Client: The target is a bacterial anti-sigma factor antagonist.

Target sequence: MGISCKRNDEKKTATIQVEGQFDFSLHQAFRDAYRDLTLPGTHVRLDLSKTSYMDSSALGMILLLKEHTDKLGGKITLVSPSEAVNKILTIANFHKLLPVEN

Starting binder sequence: SRERLEAFGEAFVVLQLVVVKGYSDEEARRRGREFRREIRRRGPPRDLEELLRAWHEFMEELARQ

A model of the two together, with the target as the first chain:
């Protein structure tokens, strides 16, 4: 499955993992993964360690996730992008918008 | 703002075409301007969600050409 989500309400964290190709075909599944995150202050980790490919639609979907987490007063972190994924993040200047952990 | 969303959409078209599809810069920018004109004509997107759906439709139509 391309999208999975693990929540820890006690720690106010949620990890969304994208496996494989991150493109618009995952739009609904990605939205479904975070739509029900409503706990104020939630820190969302977007785990890209198994993401082999990402296109510009995925950048837009990440911004939608950021809007959601910002409304909660929480934080978003992009985790473990491959070199290929990090290249598109860099071209799009996403490092200035979102923390990225390796 | 709606103007900022339109600029994002144009940039997303250019990025996809140059980086993913291998278009020349000139062709990609031309398609980006085409996308911006098209969404203005049909009704400018009100938020990022509407923009991404319009972007996806535009890219699918372009692929059929």
């Amino acid at each position: 499955m391309g999208i999975s989500c693990k929540r820890n309400d006690e720690k106010k964290t949620a990890t969304i993992q994208v496996e494989g190709q991150f493109d618009f075909s995952l739009h609904q599944a990605f939205r479904d993964a975070y739509r029900d995150l409503t706990l104020p202050g939630t820190h969302v980790r977007l785990d890209l360690s198994k993401t082999s490919y990402m296109d510009s639609s995925a950048l837009g979907m990440i911004l939608l996730l950021k809007e959601h987490t910002d409304k909660l007063g929480g934080k978003i972190t992009l985790v473990s992008p491959s070199e290929a994924v990090n290249k598109i993040l860099t071209i799009a200047n996403f490092h200035k918008l979102l923390p990225v952990e390796n | 703002s709606r103007e900022r969303l339109e600029a994002f959409g144009e940039a997303f078209v250019v990025l996809q075409l140059v980086v993913v599809k291998g278009y020349s810069d000139e062709e990609a920018r031309r398609r980006g301007r085409e996308f911006r004109r098209e969404i203005r004509r049909r009704g400018p997107p009100r938020d990022l969600e509407e923009l991404l759906r319009a972007w996806h439709e535009f890219m699918e139509e372009l692929a059929r050409q």

Consultant: Every structure and outcome here is a model's prediction, and none has been checked by experiment.

Client: How does a candidate with L48V/H56R, both in the binder's third helix, fare?

Consultant: It is strongly disfavored by the calculation, so the starting design remains the reference, the best so far. There, L48 rests against target L63 and L64, and H56 against target F24. The candidate has no reliable docked position. Shortening one side chain and putting a charge on the other may spoil both nonpolar contacts, but this pair cannot apportion the blame.

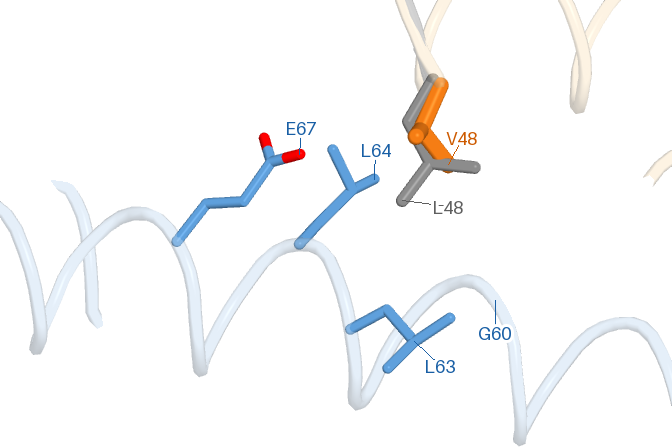
L48V overlaid on the reference pose, with the old side chain gray, the new one orange, and target G60, L63, L64 and E67 blue. Throughout, dashed lines are the polar contacts of just the one model drawn; a bond that most other predictions lack is treated as absent in the text.

Client: What about Q16T, in the first helix?

Consultant: It is predicted to weaken binding greatly. Binder Q16 lies against target D55 and hydrogen bonds to both the backbone and side chain of target S56. Threonine is also polar, but probably too short to reach those partners. Its own contacts are uncertain.

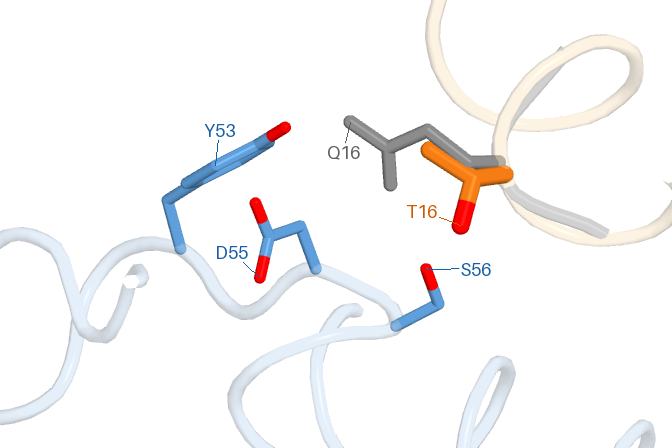
Q16T overlaid on the reference pose, beside target Y53, D55 and S56.

Client: And F12P/Q16K?

Consultant: That candidate is far inferior by the score and cannot be placed with confidence. Binder F12 covers target L59 and G60, while its backbone hydrogen bonds to target S56. Proline removes the aromatic ring and tends to distort helices, and lysine cannot accept a hydrogen bond as glutamine can. Either swap could be responsible.

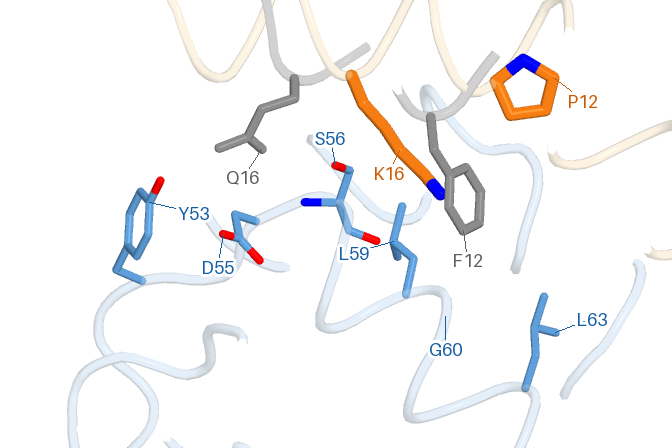
F12P/Q16K overlaid on the reference pose, near target D55, S56, L59 and G60.

Client: What does H56R do by itself?

Consultant: It makes the design less likely to bind, by the model. The binding mode is unresolved, but a long, charged arginine plausibly suits target F24 less well than histidine's ring. The setback is smaller than with L48V/H56R, suggesting that valine adds a cost in that pair.

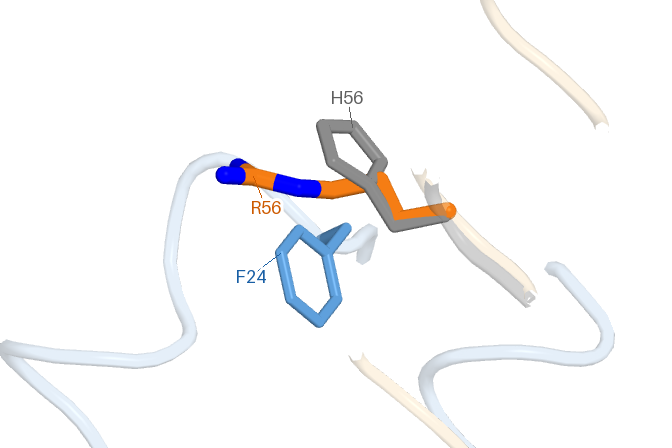
H56R overlaid on the reference pose, next to target F24.

Client: How does Q16H compare with the reference?

Consultant: The calculation disfavors it heavily. Histidine can donate and accept hydrogen bonds, yet its rigid ring may not reproduce the way glutamine meets target S56. Without a dependable structure, that remains an inference.

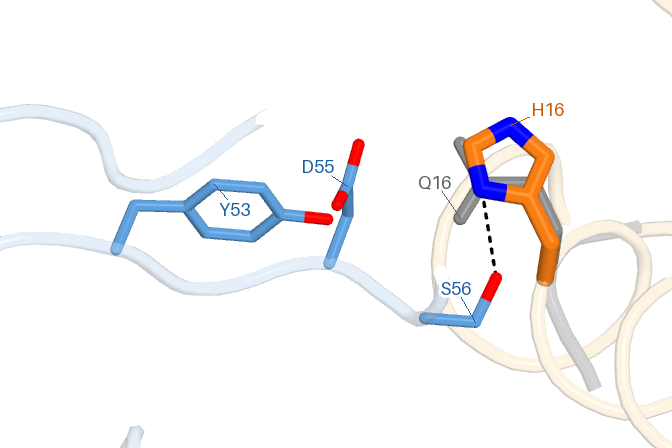
Q16H with target Y53, D55 and S56.

Client: What happens with L48Y?

Consultant: This swap is predicted to be deleterious. Leucine meets target L63 and L64, an aliphatic patch that may accommodate a larger, hydroxyl-bearing ring poorly. Where the tyrosine would sit is unclear.

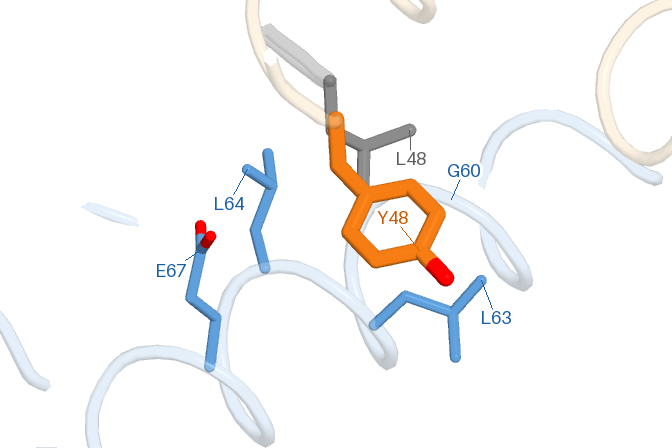
L48Y with target G60, L63, L64 and E67.

Client: And E49F, one position along?

Consultant: It is inferior by the score. Binder E49 forms a salt bridge with target R31, hydrogen bonds to target H27 and touches target L64. The model settles on no clear arrangement for the candidate, but a phenyl ring can supply neither polar interaction, which likely matters.

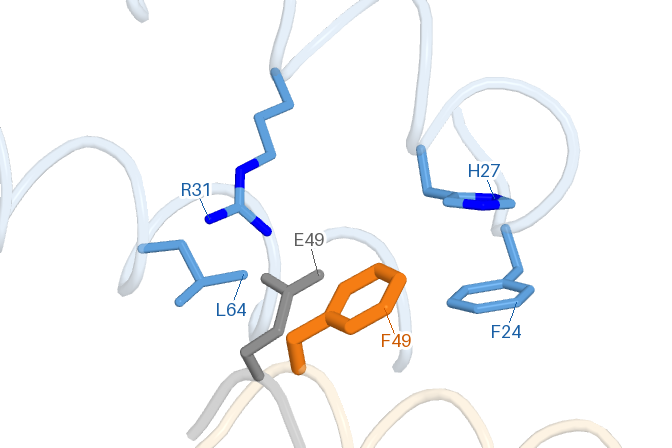
E49F with target F24, H27, R31 and L64.

Client: Back in the first helix, what does F12H do?

Consultant: It leaves the design much less likely to bind, by the model, and its placement in doubt. Histidine keeps a ring, but a smaller and more polar one. Target G60 has no side chain, so the surface it forms with L59 may prefer phenylalanine's broad, nonpolar face.

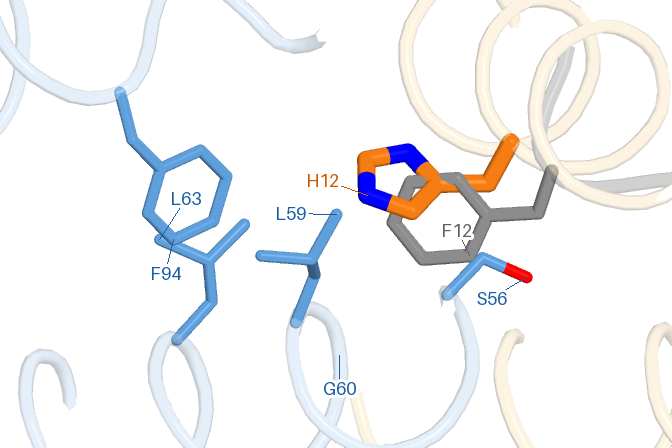
F12H with target S56, L59, G60, L63 and F94.

Client: How about L15M?

Consultant: The calculation disfavors it. Binder L15 touches target S56, and no trustworthy contacts emerge for methionine. Both are hydrophobic, so shape or methionine's extra flexibility may be the issue, though the contacts do not explain the result.

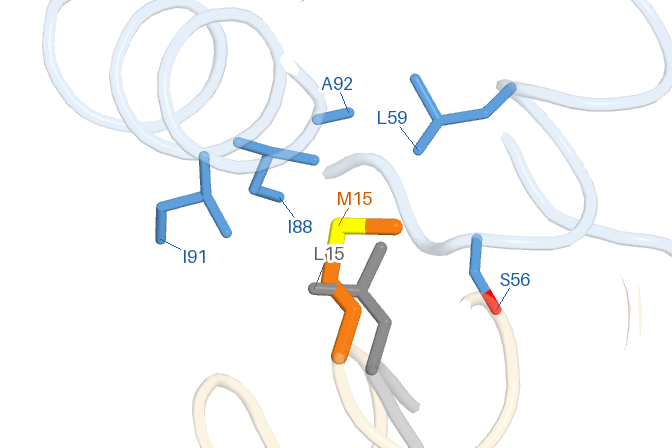
L15M with target S56, L59, I88, I91 and A92.

Client: What is the outcome for F12S/Q16S?

Consultant: The pair is predicted to weaken binding, and yields no convincing complex. Serines are presumably too small to cover target L59 and G60 or to match glutamine's reach toward target S56. Still, the loss is milder than with F12H or Q16T alone, for reasons the contacts do not reveal.

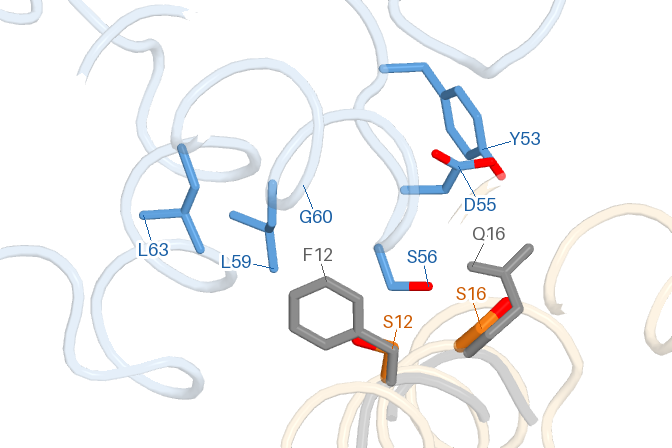
F12S/Q16S with target D55, S56, L59 and G60.

Client: And F12N/L15P?

Consultant: By the score, it is far inferior. Asparagine puts a small polar group where phenylalanine covers target L59 and G60, and proline may kink the helix where it passes target S56. The pose is uncertain, and the two effects cannot be separated.

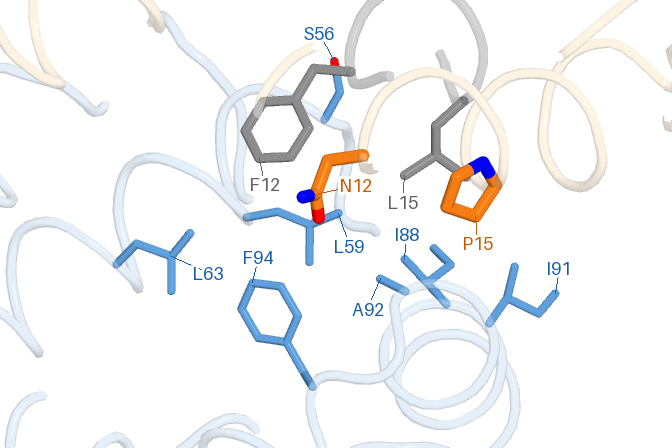
F12N/L15P with target S56, L59, L63, I88 and A92.

Client: What about Q16N/R53A, which involves two helices?

Consultant: It is predicted to be highly deleterious, with no credible docking. Asparagine keeps glutamine's amide but is one carbon shorter, so it may fall short of target S56. R53A removes a positive charge close to target R31, which could be useful, but its individual effect is hidden here.

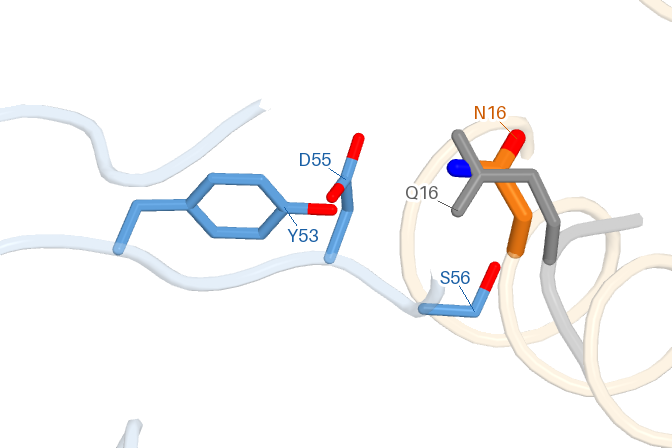
Q16N with target Y53, D55 and S56.

Client: How does F12Y fare?

Consultant: It is strongly disfavored by the calculation. Tyrosine adds only a hydroxyl to the ring that lies over target L59 and G60. That group may lack room or a hydrogen-bonding partner, but the modelled complex is too uncertain to tell.

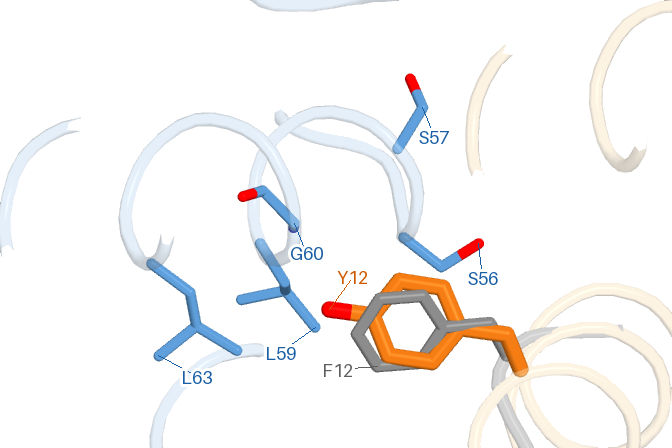
F12Y with target S56, S57, L59, G60 and L63.

Client: What does Y23F/E49A give?

Consultant: A candidate far less likely to bind, by the model, and without a settled orientation. Binder Y23 sits in a loop with no consistent target contact, whereas E49A removes the carboxylate that engages target H27 and R31. That makes E49A the likelier cause, although it is not isolated.

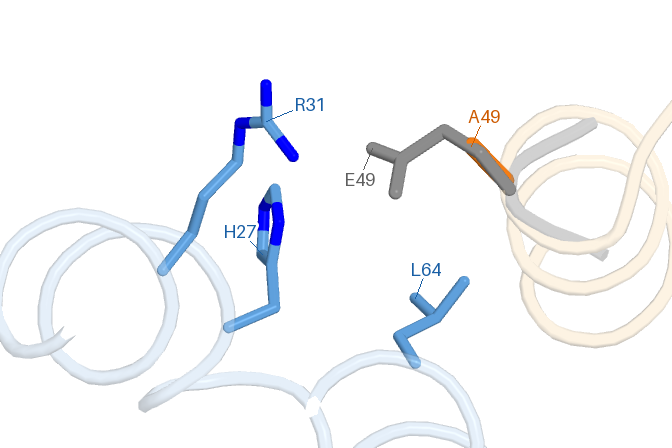
E49A with target H27, R31 and L64.

Client: And H56D?

Consultant: Binding is predicted to weaken sharply. Aspartate's contacts cannot be assigned, but a short, charged group is probably a poor neighbor for target F24. Since arginine also loses ground, the spot appears to prefer a ring to a charge of either sign.

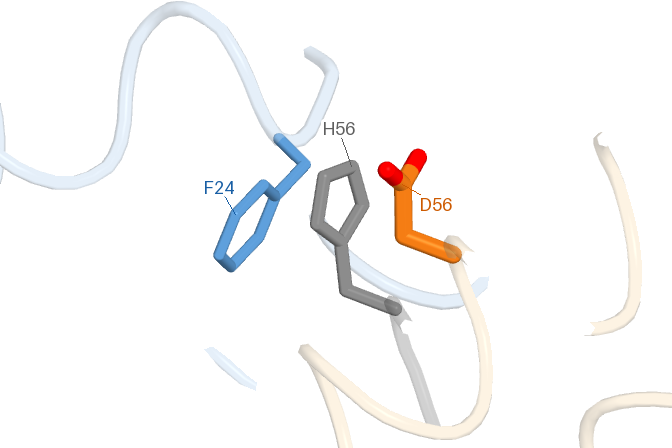
H56D with target F24.

Client: Where does F12V stand?

Consultant: It is inferior by the score, though less so than F12H or F12Y. Its position is unresolved, but valine may cover less of target L59 and G60 while avoiding the polar atoms those swaps introduce. The starting design is still the reference.

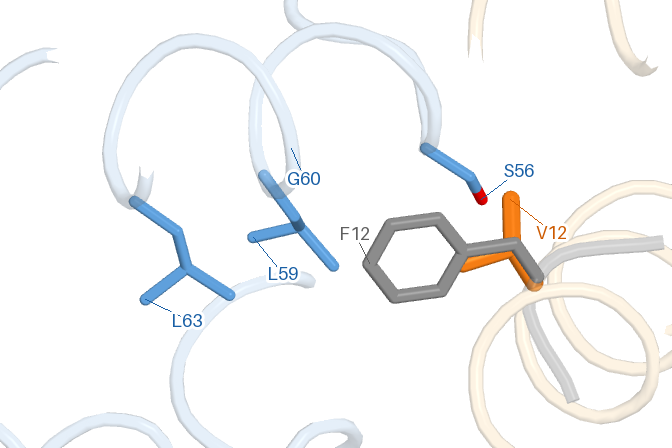
F12V with target S56, L59, G60 and L63.

Client: What happens with R53F?

Consultant: It is strongly favored by the calculation and becomes the reference. In the third helix, binder R53 holds a positive charge near the likewise positive target R31. F53 instead nestles against target F24 and H27. The gain plausibly combines relief of repulsion with new aromatic packing, though their shares are unknown.

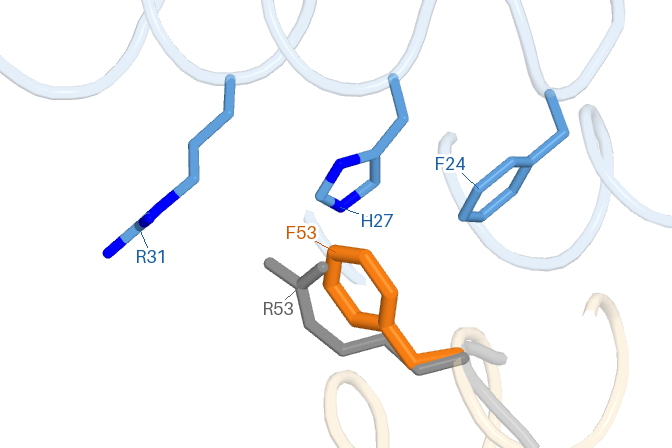
R53F with target F24, H27 and R31.

Client: With R53F kept, what does F8L/L15I do?

Consultant: The pair is predicted to strengthen binding, and both swaps carry forward. In the first helix, binder L8 keeps the contact F8 makes with target L63. Position 15 shifts from polar target S56 to the nonpolar target residues L59, I88 and A92. That better chemical match suggests a role for isoleucine, but neither swap is assessed alone.

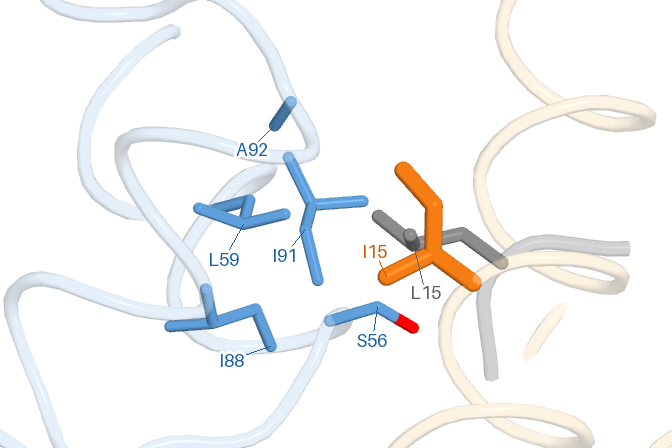
L15I with target S56, L59, I88, I91 and A92.

Client: And W55F on that reference?

Consultant: It is superior by the score and is kept. In the third helix, binder W55 leans on target S57, while the smaller F55 meets target S56. Elsewhere, binder Q16 gains packing and a backbone hydrogen bond with target S56, and binder I15 loses touch with target L59. The smaller ring may let the helices settle more closely around S56.

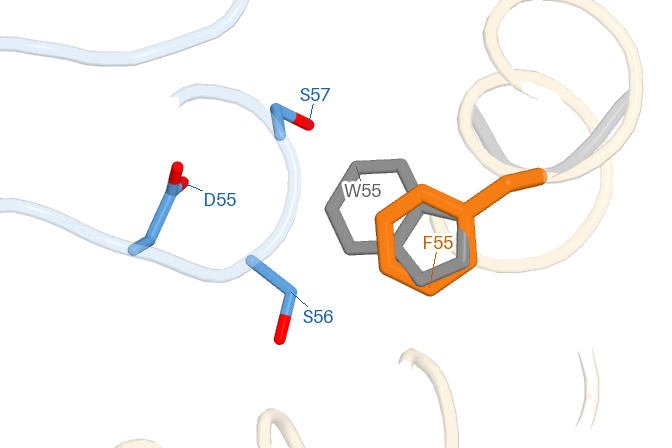
W55F with target D55, S56 and S57.

Client: Which design is best overall?

Consultant: The one carrying F8L/L15I/R53F/W55F, which is far superior to the start by the score and has a confidently predicted interface.

Its sequence: SRERLEALGEAFVVIQLVVVKGYSDEEARRRGREFRREIRRRGPPRDLEELLFAFHEFMEELARQ

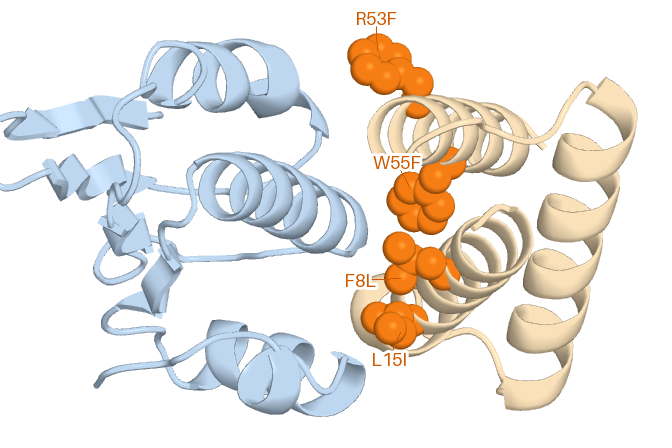
The whole final complex, with the target pale blue, the binder pale orange and the side chains changed by F8L/L15I/R53F/W55F as orange spheres.

Client: So what does this target want from a binder?

Consultant: On the binder's first helix, the predictions favor phenylalanine at 12 over target L59 and G60, and glutamine at 16 to hydrogen bond with target S56. Aliphatic side chains surround them: L8 on target L63 and I15 on target I88 and A92, favored as a pair. The unvaried V19 meets target I91, and V20 meets target Y53 and D55.

On the third helix, they favor leucine at 48 against target L63 and L64, glutamate at 49 opposite target R31, and phenylalanine rather than tryptophan at 55. Binder L52, F53 and H56 gather around target F24, with phenylalanine at 53 giving the largest predicted gain.

The predictions argue against a positive charge facing target R31, losing the carboxylate at 49, or placing arginine or aspartate at 56. They also disfavor smaller or more polar residues at 12 and probably prolines in the first helix. Similar chemistry is no guarantee, since threonine or histidine at 16 and methionine at 15 are all disfavored, so reach and shape appear to matter too.